Review of nanobody designs against an Actinomycetes ABM domain-containing protein

Target sequence: MLNVIATLTVKPECTDDFEAAVATARAAFLADEGCLRYDLQRVAKSEGDYVFIEAYDSKDALRRHGAMDEFAAMGQATKTFVTGPPVVTVMTPVGDQVDLAG

Starting nanobody: QVQLQESGGGLVQPGGSLTLSCAASGYSIWFMTFGWFRQAPGKENEGVAAIRARNGSTTYADSVKGRFTISRDNAKDTVYLRMNSLKPEDTAIYYCASTRYDIFDRDLFNYWGQGTQVTVSS

Structure prediction before any mutation:
């Protein structure tokens, strides 16, 4: 299992459009059974800071996600909404993890 | 739809220099980490250099540190590899590749160019 945190900042006037574009793409990402989680989070008490919380069952699933046309399309649709590139961290679990139904 | 095209390869004498270019098209590249990889005959594809989207930070294989420099020009959607002090062991097909992830792991690179031949002959 590989976990991913991606952080970025959205222009305050673009947050509704950004959230809509992510929601559209998320459905396509989750159609891949190896994409276990793809969830957009708004940072508490911020007006434009977001975190993606993602999980993949394998490195191959992570590679497939990055190659999807829908991921590229989301990038193009949100290009003018964001203030800069995301900071992306790929992580592996250490020790026991909570068993989440899903 | 997403295309990477390498250029700038060729024949050069030992000690010489070349600059490779990788032109990207088909989507915005400023979110992407780019890498150069190479494959010599009978050898595995190996990572040479990478440059990250966010701060332009770079990583180099030990075998090329101090001789090669990766850079990017986001306005031109182009990544470069300047190769100095070339040696015969640098002879290989050089590939440009890109990934949406901020790590230099060949298996996570999503898009690959077709390659450009670099030959360093004595």
């Amino acid at each position: 299992m590989l976990n991913v945190i991606a952080t970025l900042t959205v222009k305050p006037e673009c947050t509704d459009d950004f959230e809509a574009a992510v929601a559209t793409a998320r459905a396509a990402f989750l159609a891949d059974e190896g994409c276990l989680r793809y969830d957009l989070q708004r940072v508490a008490k911020s007006e434009g800071d977001y975190v993606f919380i993602e999980a993949y069952d394998s490195k191959d699933a992570l590679r497939r996600h990055g190659a999807m046309d829908e991921f590229a399309a989301m990038g193009q649709a949100t290009k003018t909404f964001v203030t800069g590139p995301p900071v992306v961290t790929v992580m592996t679990p250490v020790g026991d993890q909570v068993d989440l139904a899903g | 739809q997403v295309q990477l095209q390498e250029s700038g390869g060729g024949l050069v004498q030992p000690g010489g220099s070349l600059t490779l270019s990788c032109a990207a098209s088909g989507y915005s590249i400023w979110f992407m980490t780019f890498g150069w990889f190479r494959q010599a005959p009978g050898k595995e594809n190996e990572g040479v250099a990478a440059i990250r989207a966010r701060n332009g930070s770079t990583t180099y294989a030990d075998s090329v540190k101090g001789r090669f420099t990766i850079s990017r020009d986001n306005a031109k959607d182009t990544v470069y590899l300047r190769m100095n002090s070339l040696k015969p062991e640098d002879t290989a097909i050089y590939y440009c590749a890109s990934t949406r992830y901020d790590i230099f792991d060949r298996d996570l690179f999503n898009y690959w160019g077709q390659g450009t031949q670099v030959t360093v002959s004595s």

The site spanned a helical stretch of the target, from Lys59 to Lys79, and the adjoining loop and strand, from Val82 to Val90. The nanobody's CDR1 lay near target Lys79 and Pro85, CDR2 near Pro85 and Val87, and CDR3 along Lys59 to Ala72 and the strand. Numbering is sequential along each chain, with no antibody scheme applied.

All structures and outcomes here were computed rather than measured, and real binding may differ. Each trial made swaps in the binder and was compared with the reference, the best design up to that point.

Trial 1. Phenylalanine in place of Tyr27, lysine in place of Arg54, glutamine in place of Arg100 and glutamate in place of Asp105 left the binder about as sticky in the prediction. Lys54 still rested on target Val87, and Glu105 kept the salt bridge to target Lys59. Gln100 stayed against target Gly66 and Phe71 but lost Ala72 and the hydrogen bond to the Gly66 backbone. The starting design remained the reference.

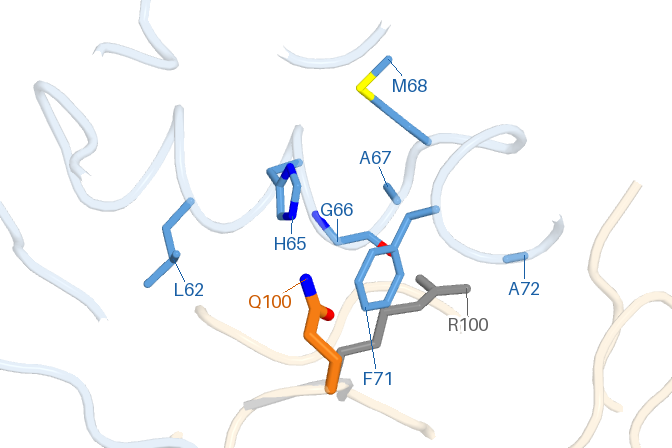
Glutamine in place of Arg100 near target Gly66, Phe71 and Ala72, with the old side chain gray, the new one orange and target residues blue. Dashes in these pictures mark polar contacts in a single prediction; the text goes by what most predictions agree on, which may be fewer bonds.

Trial 2. With phenylalanine in place of Tyr27, tryptophan in place of Tyr101 and serine in place of Asp107, the predicted interface became neither clearly stronger nor weaker. The larger ring at 101 left target Gly66 and reached Val4, Tyr56, His65 and Val88, while binder Arg100 formed a salt bridge with target Glu54. Ser107 traded a salt bridge to target Lys59 for a hydrogen bond. Gains and losses may have cancelled, and nothing was kept.

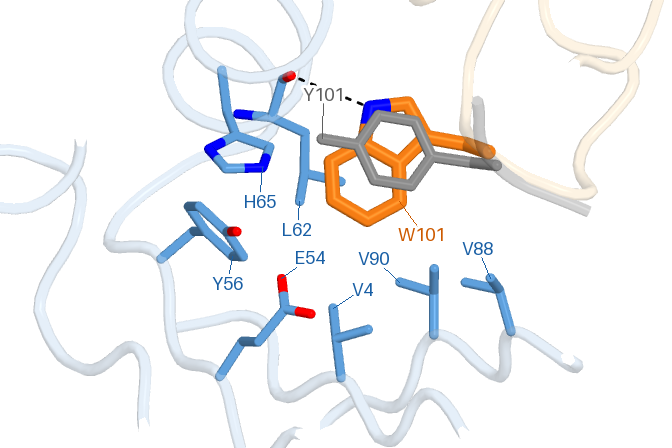
Tryptophan in place of Tyr101, with target Val4, Tyr56, Leu62, His65, Val88 and Val90.

Trial 3. The read on proline in place of Trp30, tryptophan in place of Asp105 and threonine in place of Asn110 was a probable loss of predicted affinity. The variant could not be placed reliably on the target. Trp30 had covered target Lys79, Val82, Gly84 and Pro85, and Asp105 had paired with Lys59, so contacts at both ends of the site were at risk.

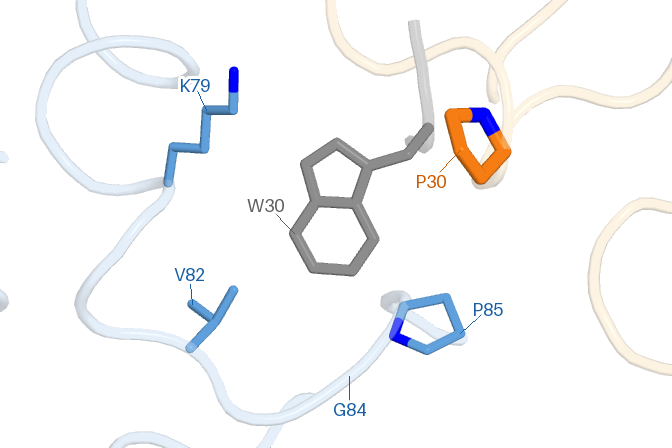
Proline in place of Trp30, with target Lys79, Val82, Gly84 and Pro85.

Trial 4. For a variant with phenylalanine in place of Tyr27, leucine in place of both Ser28 and Phe31, and arginine in place of Asn110, predicted binding trailed the reference. No dependable arrangement emerged. Phe31 had lain on target Gly75 and Pro86, and Asn110 had hydrogen-bonded to the target's Arg63 backbone. Losing the flat ring or crowding that helix could each have mattered.

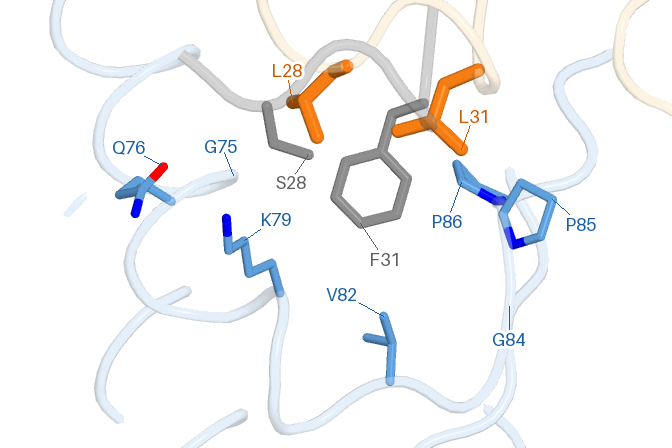
Leucine in place of Phe31 and Ser28, near target Gly75, Lys79 and Pro86.

Trial 5. Serine in place of Trp30 made the binder less sticky in the prediction and left its position uncertain. As a lone swap, it tied the loss to this CDR1 residue. The broad indole had spanned target Val82, Gly84, Pro85 and Lys79, a largely nonpolar surface that a small hydroxyl side chain presumably could not cover.

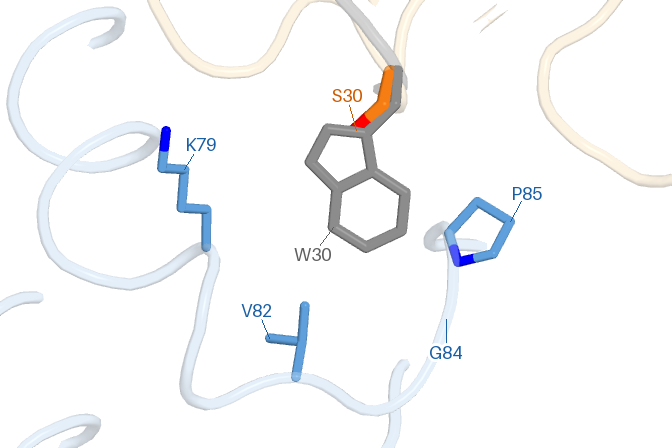
Serine in place of Trp30, beside target Lys79, Val82 and Pro85.

Trial 6. Under lysine in place of Tyr101, the interface was predicted to weaken, and the complex was poorly defined. The tyrosine had touched target Leu62, Gly66 and Val90 and hydrogen-bonded to the helix backbone. Setting a charge among these nonpolar neighbours was a plausible cost, since burying it means stripping away its water.

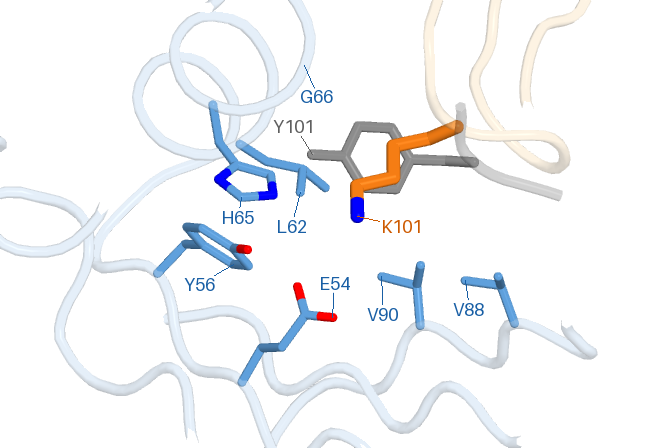
Lysine in place of Tyr101, among target Leu62, His65, Val88 and Val90.

Trial 7. Aspartate in place of Ser28, glutamate in place of Arg100, threonine in place of Asp105 and leucine in place of Phe109 together meant a likely drop in computed affinity. The model found no trustworthy fit. Thr105 could not form the salt bridge to target Lys59, and Glu100 reversed the charge of a residue lying on target Gly66 and Phe71. Neither effect was isolated.

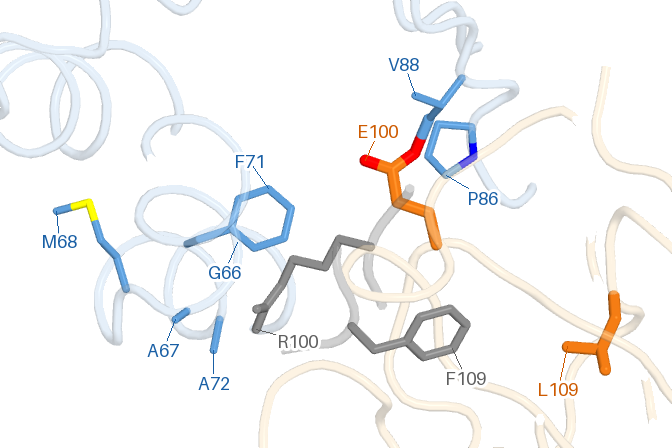
Glutamate in place of Arg100 and leucine in place of Phe109, with target Gly66, Phe71 and Ala72.

Trial 8. With alanine in place of Arg54, proline in place of Leu108 and glutamate in place of Phe109, modelled binding fell behind the reference, and the docking was unresolved. Arg54 had leaned on target Val87, and Leu108 on target Lys59, Leu62 and Arg63, while Phe109 had only grazed the target. Alanine shortened the reach of CDR2, and proline may have distorted CDR3.

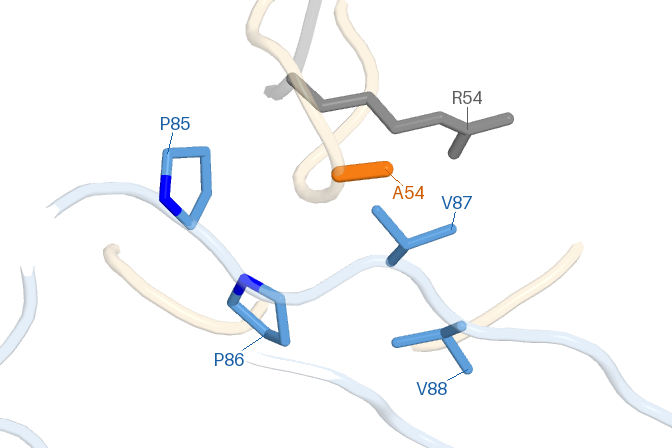
Alanine in place of Arg54, near target Pro85 and Val87.

Trial 9. Phenylalanine in place of Tyr101, glutamate in place of Asp105, serine in place of Asp107 and aspartate in place of Tyr111 rendered the binder less sticky in the model. Its placement was doubtful. Glu105 and Ser107 had each appeared in a neutral variant. That cast some suspicion on their combination, the missing hydroxyl at 101, or the loss of Tyr111's ring against target Ala67.

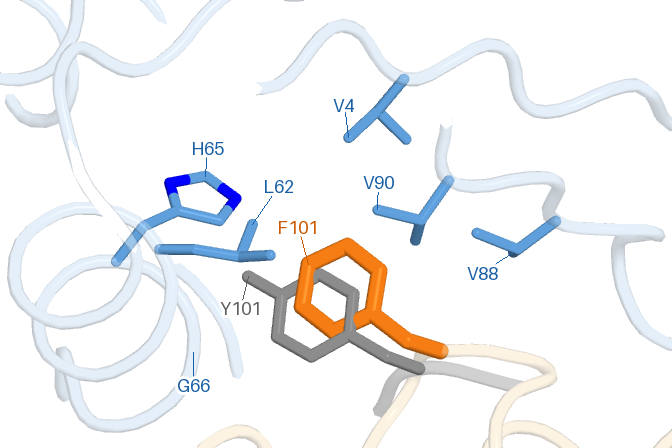
Phenylalanine in place of Tyr101, with target Leu62, Gly66 and Val90.

Trial 10. With lysine in place of Phe31, tyrosine in place of Phe109 and serine in place of Asn110, the computed interface grew weaker. No convincing complex was obtained. Lysine put a positive charge where a ring had met target Gly75 and Pro86, not far from target Lys79. That looked a poor match, although the other swaps could not be excluded.

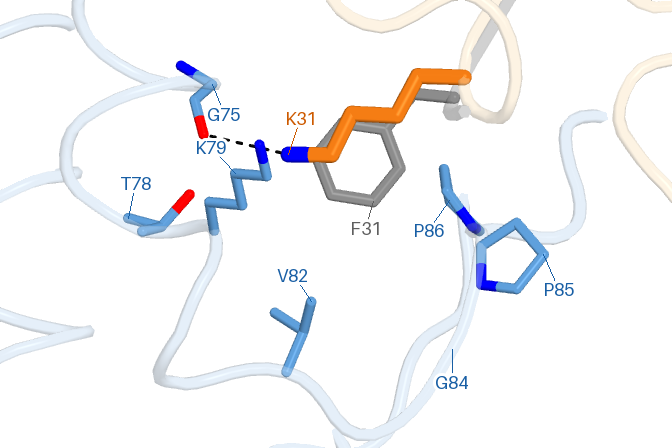
Lysine in place of Phe31, near target Gly75, Lys79 and Pro86.

Trial 11. The read on valine in place of Arg100, tryptophan in place of both Asp102 and Asp105, and leucine in place of Asn110 was a probable fall in predicted affinity. The binder had no settled position. These hydrophobic swaps removed the side chains that had bonded to target Gly66, Lys59 and Arg63, and added bulk beside Val88. Nonpolar surface apparently did not compensate.

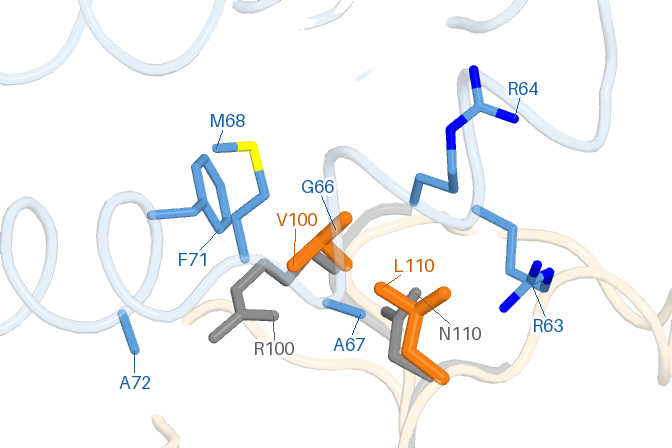
Valine in place of Arg100 and leucine in place of Asn110, laid onto the earlier design's pose near target Arg63, Gly66 and Phe71.

Trial 12. Predicted binding by the variant with glutamine in place of Trp30 trailed that of the reference, without a reliable fit. Glutamine is longer than serine, yet it too failed to substitute. Together, the single swaps suggested that the target's Val82 and Pro85 patch needed a broad nonpolar face.

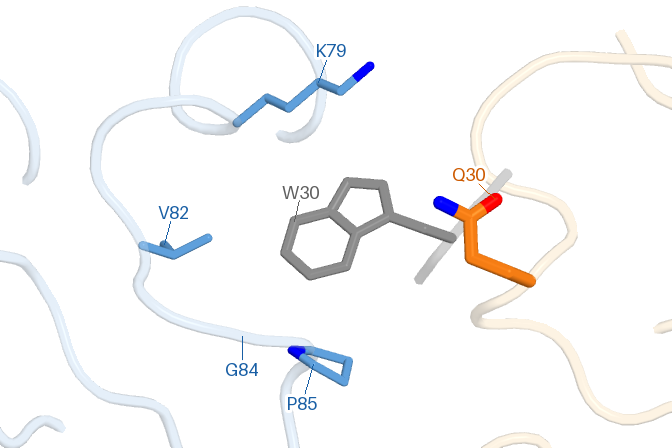
Glutamine in place of Trp30, with target Lys79, Val82, Gly84 and Pro85.

Trial 13. Histidine in place of Arg54 made the binder stickier in the prediction. Like the arginine, it rested on target Val87, where a compact, mostly neutral ring may have suited better than a long charged chain. Elsewhere, binder Arg100 left target Gly66 and Ala72 and formed a salt bridge with target Glu54. That bridge had brought no net gain in trial 2, so the contacts explained the result only partly. This variant became the reference.

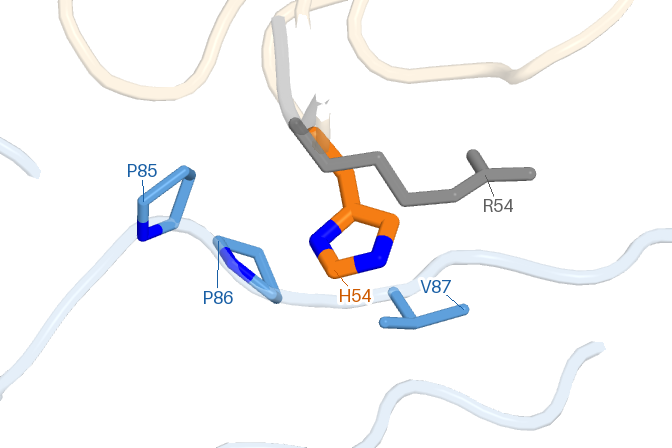
Histidine in place of Arg54, beside target Pro85, Pro86 and Val87.

Trial 14. Under isoleucine in place of Ser28, glutamine in place of His54 and glutamate in place of Asn110, the interface was predicted to become much weaker. The model could not locate the binder with confidence. In the reference, Ser28 had hydrogen-bonded to target Lys79, which isoleucine's side chain cannot do. The ring on target Val87 was also gone, and glutamate could not donate a hydrogen bond to the target's Arg63 backbone.

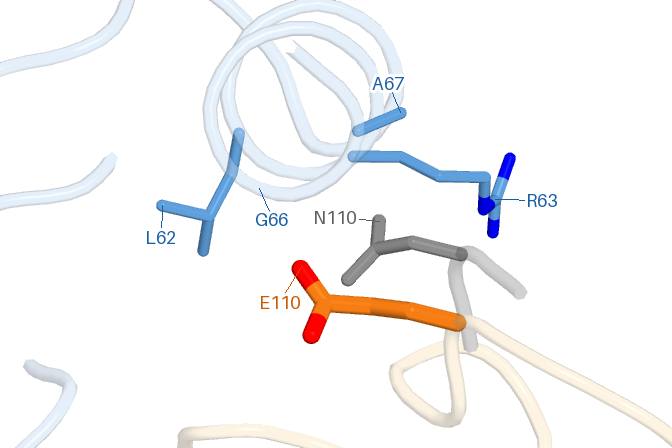
Glutamate in place of Asn110, near target Arg63, Gly66 and Ala67.

Trial 15. Serine in place of Thr33, alanine in place of Arg106 and serine in place of Asn110 together pointed to a large gain in predicted affinity. Ser110 kept the hydrogen bond to the target's Arg63 backbone and added one to Ala67, suggesting a good fit for a short polar group. Positions 33 and 106 had no steady target contact before or after, but may have altered loop shape or charge balance. Credit could not be divided, and all three swaps entered the reference.

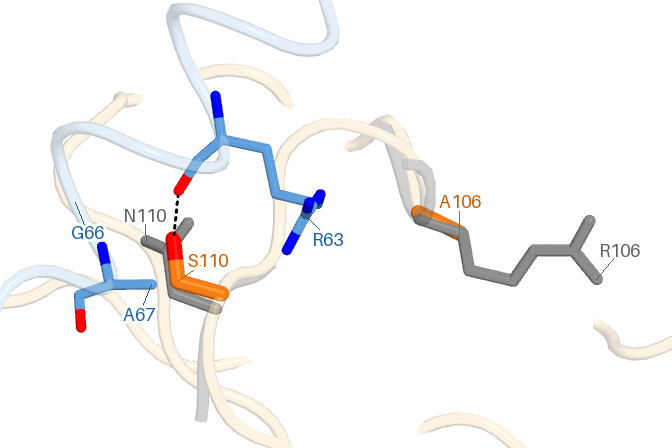
Serine in place of Asn110 and alanine in place of Arg106, with target Arg63, Gly66 and Ala67.

Trial 16. With serine in place of Trp30, glutamate in place of Phe31 and histidine in place of Arg100, modelled binding fell far short of the reference. No credible docking remained. The swaps removed both CDR1 rings from around target Gly75, along with Arg100's salt bridge to target Glu54. Ser30 had already been costly alone, so the others' share was unclear.

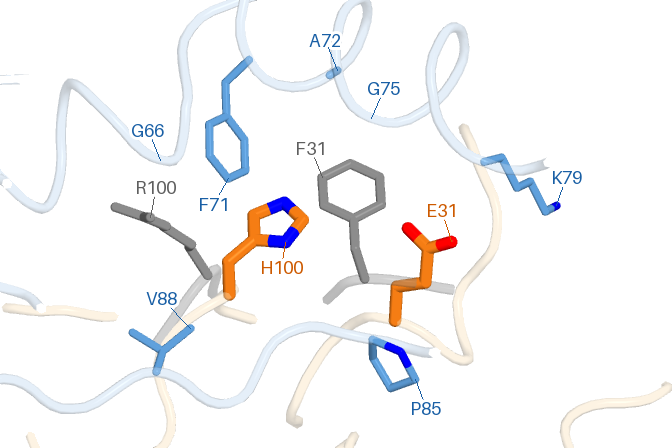
Histidine in place of Arg100 and glutamate in place of Phe31, near target Phe71, Gly75 and Val88.

Trial 17. Leucine in place of Ile29, tyrosine in place of both Phe31 and Phe109, and serine in place of Tyr101 rendered the binder stickier in the model. Tyr31 kept target Phe71 and Gly75 and added Pro86, while binder Tyr27 reached target Ala73 and Gln76, and binder Met32 reached Gly66. Leu29 and Tyr109 had little or no target contact. Ser101 gave up target Leu62 and only brushed Val88 and Val90, and binder Asp107 lost its salt bridge to target Lys59. Broader CDR1 packing may have outweighed these losses. All four swaps were carried forward.

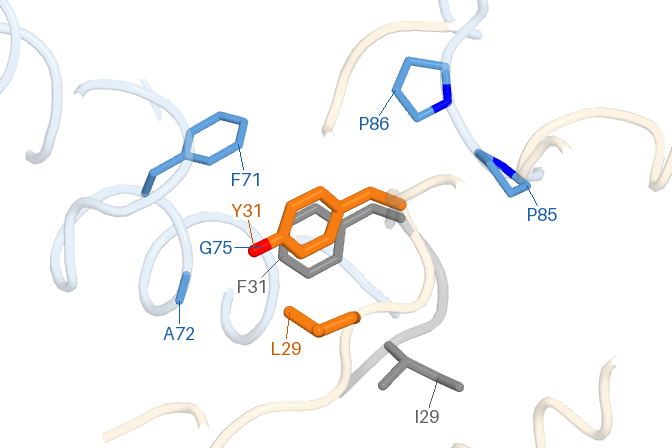
Tyrosine in place of Phe31 and leucine in place of Ile29, with target Phe71, Gly75 and Pro86.

Trial 18. With leucine in place of Ala53, glutamate in place of Asp107, isoleucine in place of Leu108 and lysine in place of Ser110, the predicted interface became far weaker. The binder's position was again uncertain. Ala53 had sat against target Pro85 and Ser110 against target Gly66 and Ala67, so larger side chains may have crowded either spot. Isoleucine's branching could also have disturbed the fit on target Lys59 and Leu62.

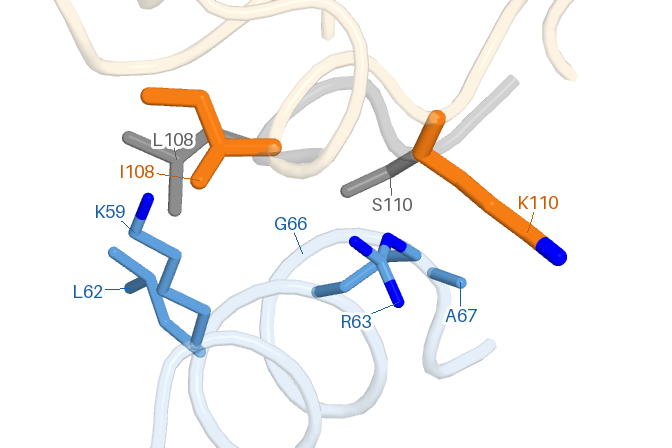
Lysine in place of Ser110 and isoleucine in place of Leu108, along target Lys59, Leu62, Gly66 and Ala67.

Trial 19. The read on glycine in place of Arg100, leucine in place of Ser101 and glutamate in place of Asp105 was a probable loss of computed affinity. Leu101 touched target Leu62 and Val90, and Glu105 preserved the bridge to Lys59. Glycine, however, gave up the salt bridge to target Glu54, the hydrogen bonds to Tyr56 and His65, and the packing on Phe71. That loss was the likeliest cause, and the reference stood.

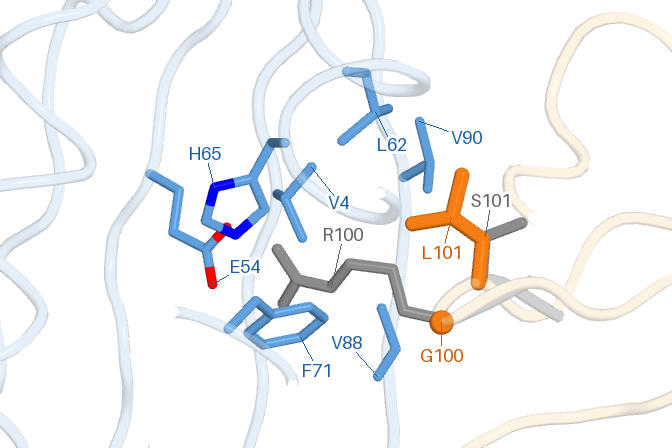
Glycine in place of Arg100 and leucine in place of Ser101, with target Glu54, Leu62, His65, Phe71 and Val90.

The best design came from trial 17 and was predicted to bind far better than the start, with a confidently modelled interface. It carried Leu29, Tyr31, Ser33, His54, Ser101, Ala106, Tyr109 and Ser110.

Final nanobody: QVQLQESGGGLVQPGGSLTLSCAASGYSLWYMSFGWFRQAPGKENEGVAAIRAHNGSTTYADSVKGRFTISRDNAKDTVYLRMNSLKPEDTAIYYCASTRSDIFDADLYSYWGQGTQVTVSS

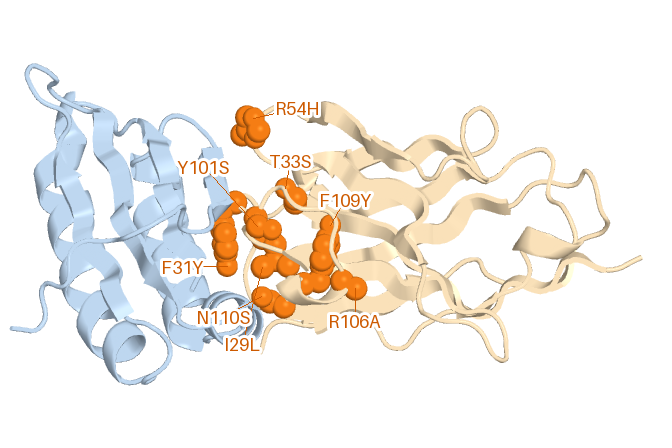
The whole final complex, with the target pale blue, the binder pale orange and side chains that differ from the start as orange spheres.

The predictions favored rings over the target's surface from Phe71 to Val87. Binder Trp30, covering target Gly75, Lys79, Val82 and Pro85, had the firmest support, since both lone polar replacements lowered predicted binding. An aromatic residue at binder position 31 suited target Phe71, Gly75 and Pro86, and histidine at 54 suited target Val87.

In CDR3, the favored pattern was an arginine at 100 reaching target Glu54, Tyr56 and His65, an acid at 105 for target Lys59, leucine at 108 on target Leu62, and a small hydrogen-bond donor at 110 against the helix backbone. This rested on grouped swaps, and glutamine at 100 had been tolerated in the starting background. Position 101 could be large or small in the right company, but lysine there was disfavored. The predictions also argued against losing the CDR1 rings and, less certainly, against long or charged side chains at 110, beside target Gly66 and Ala67.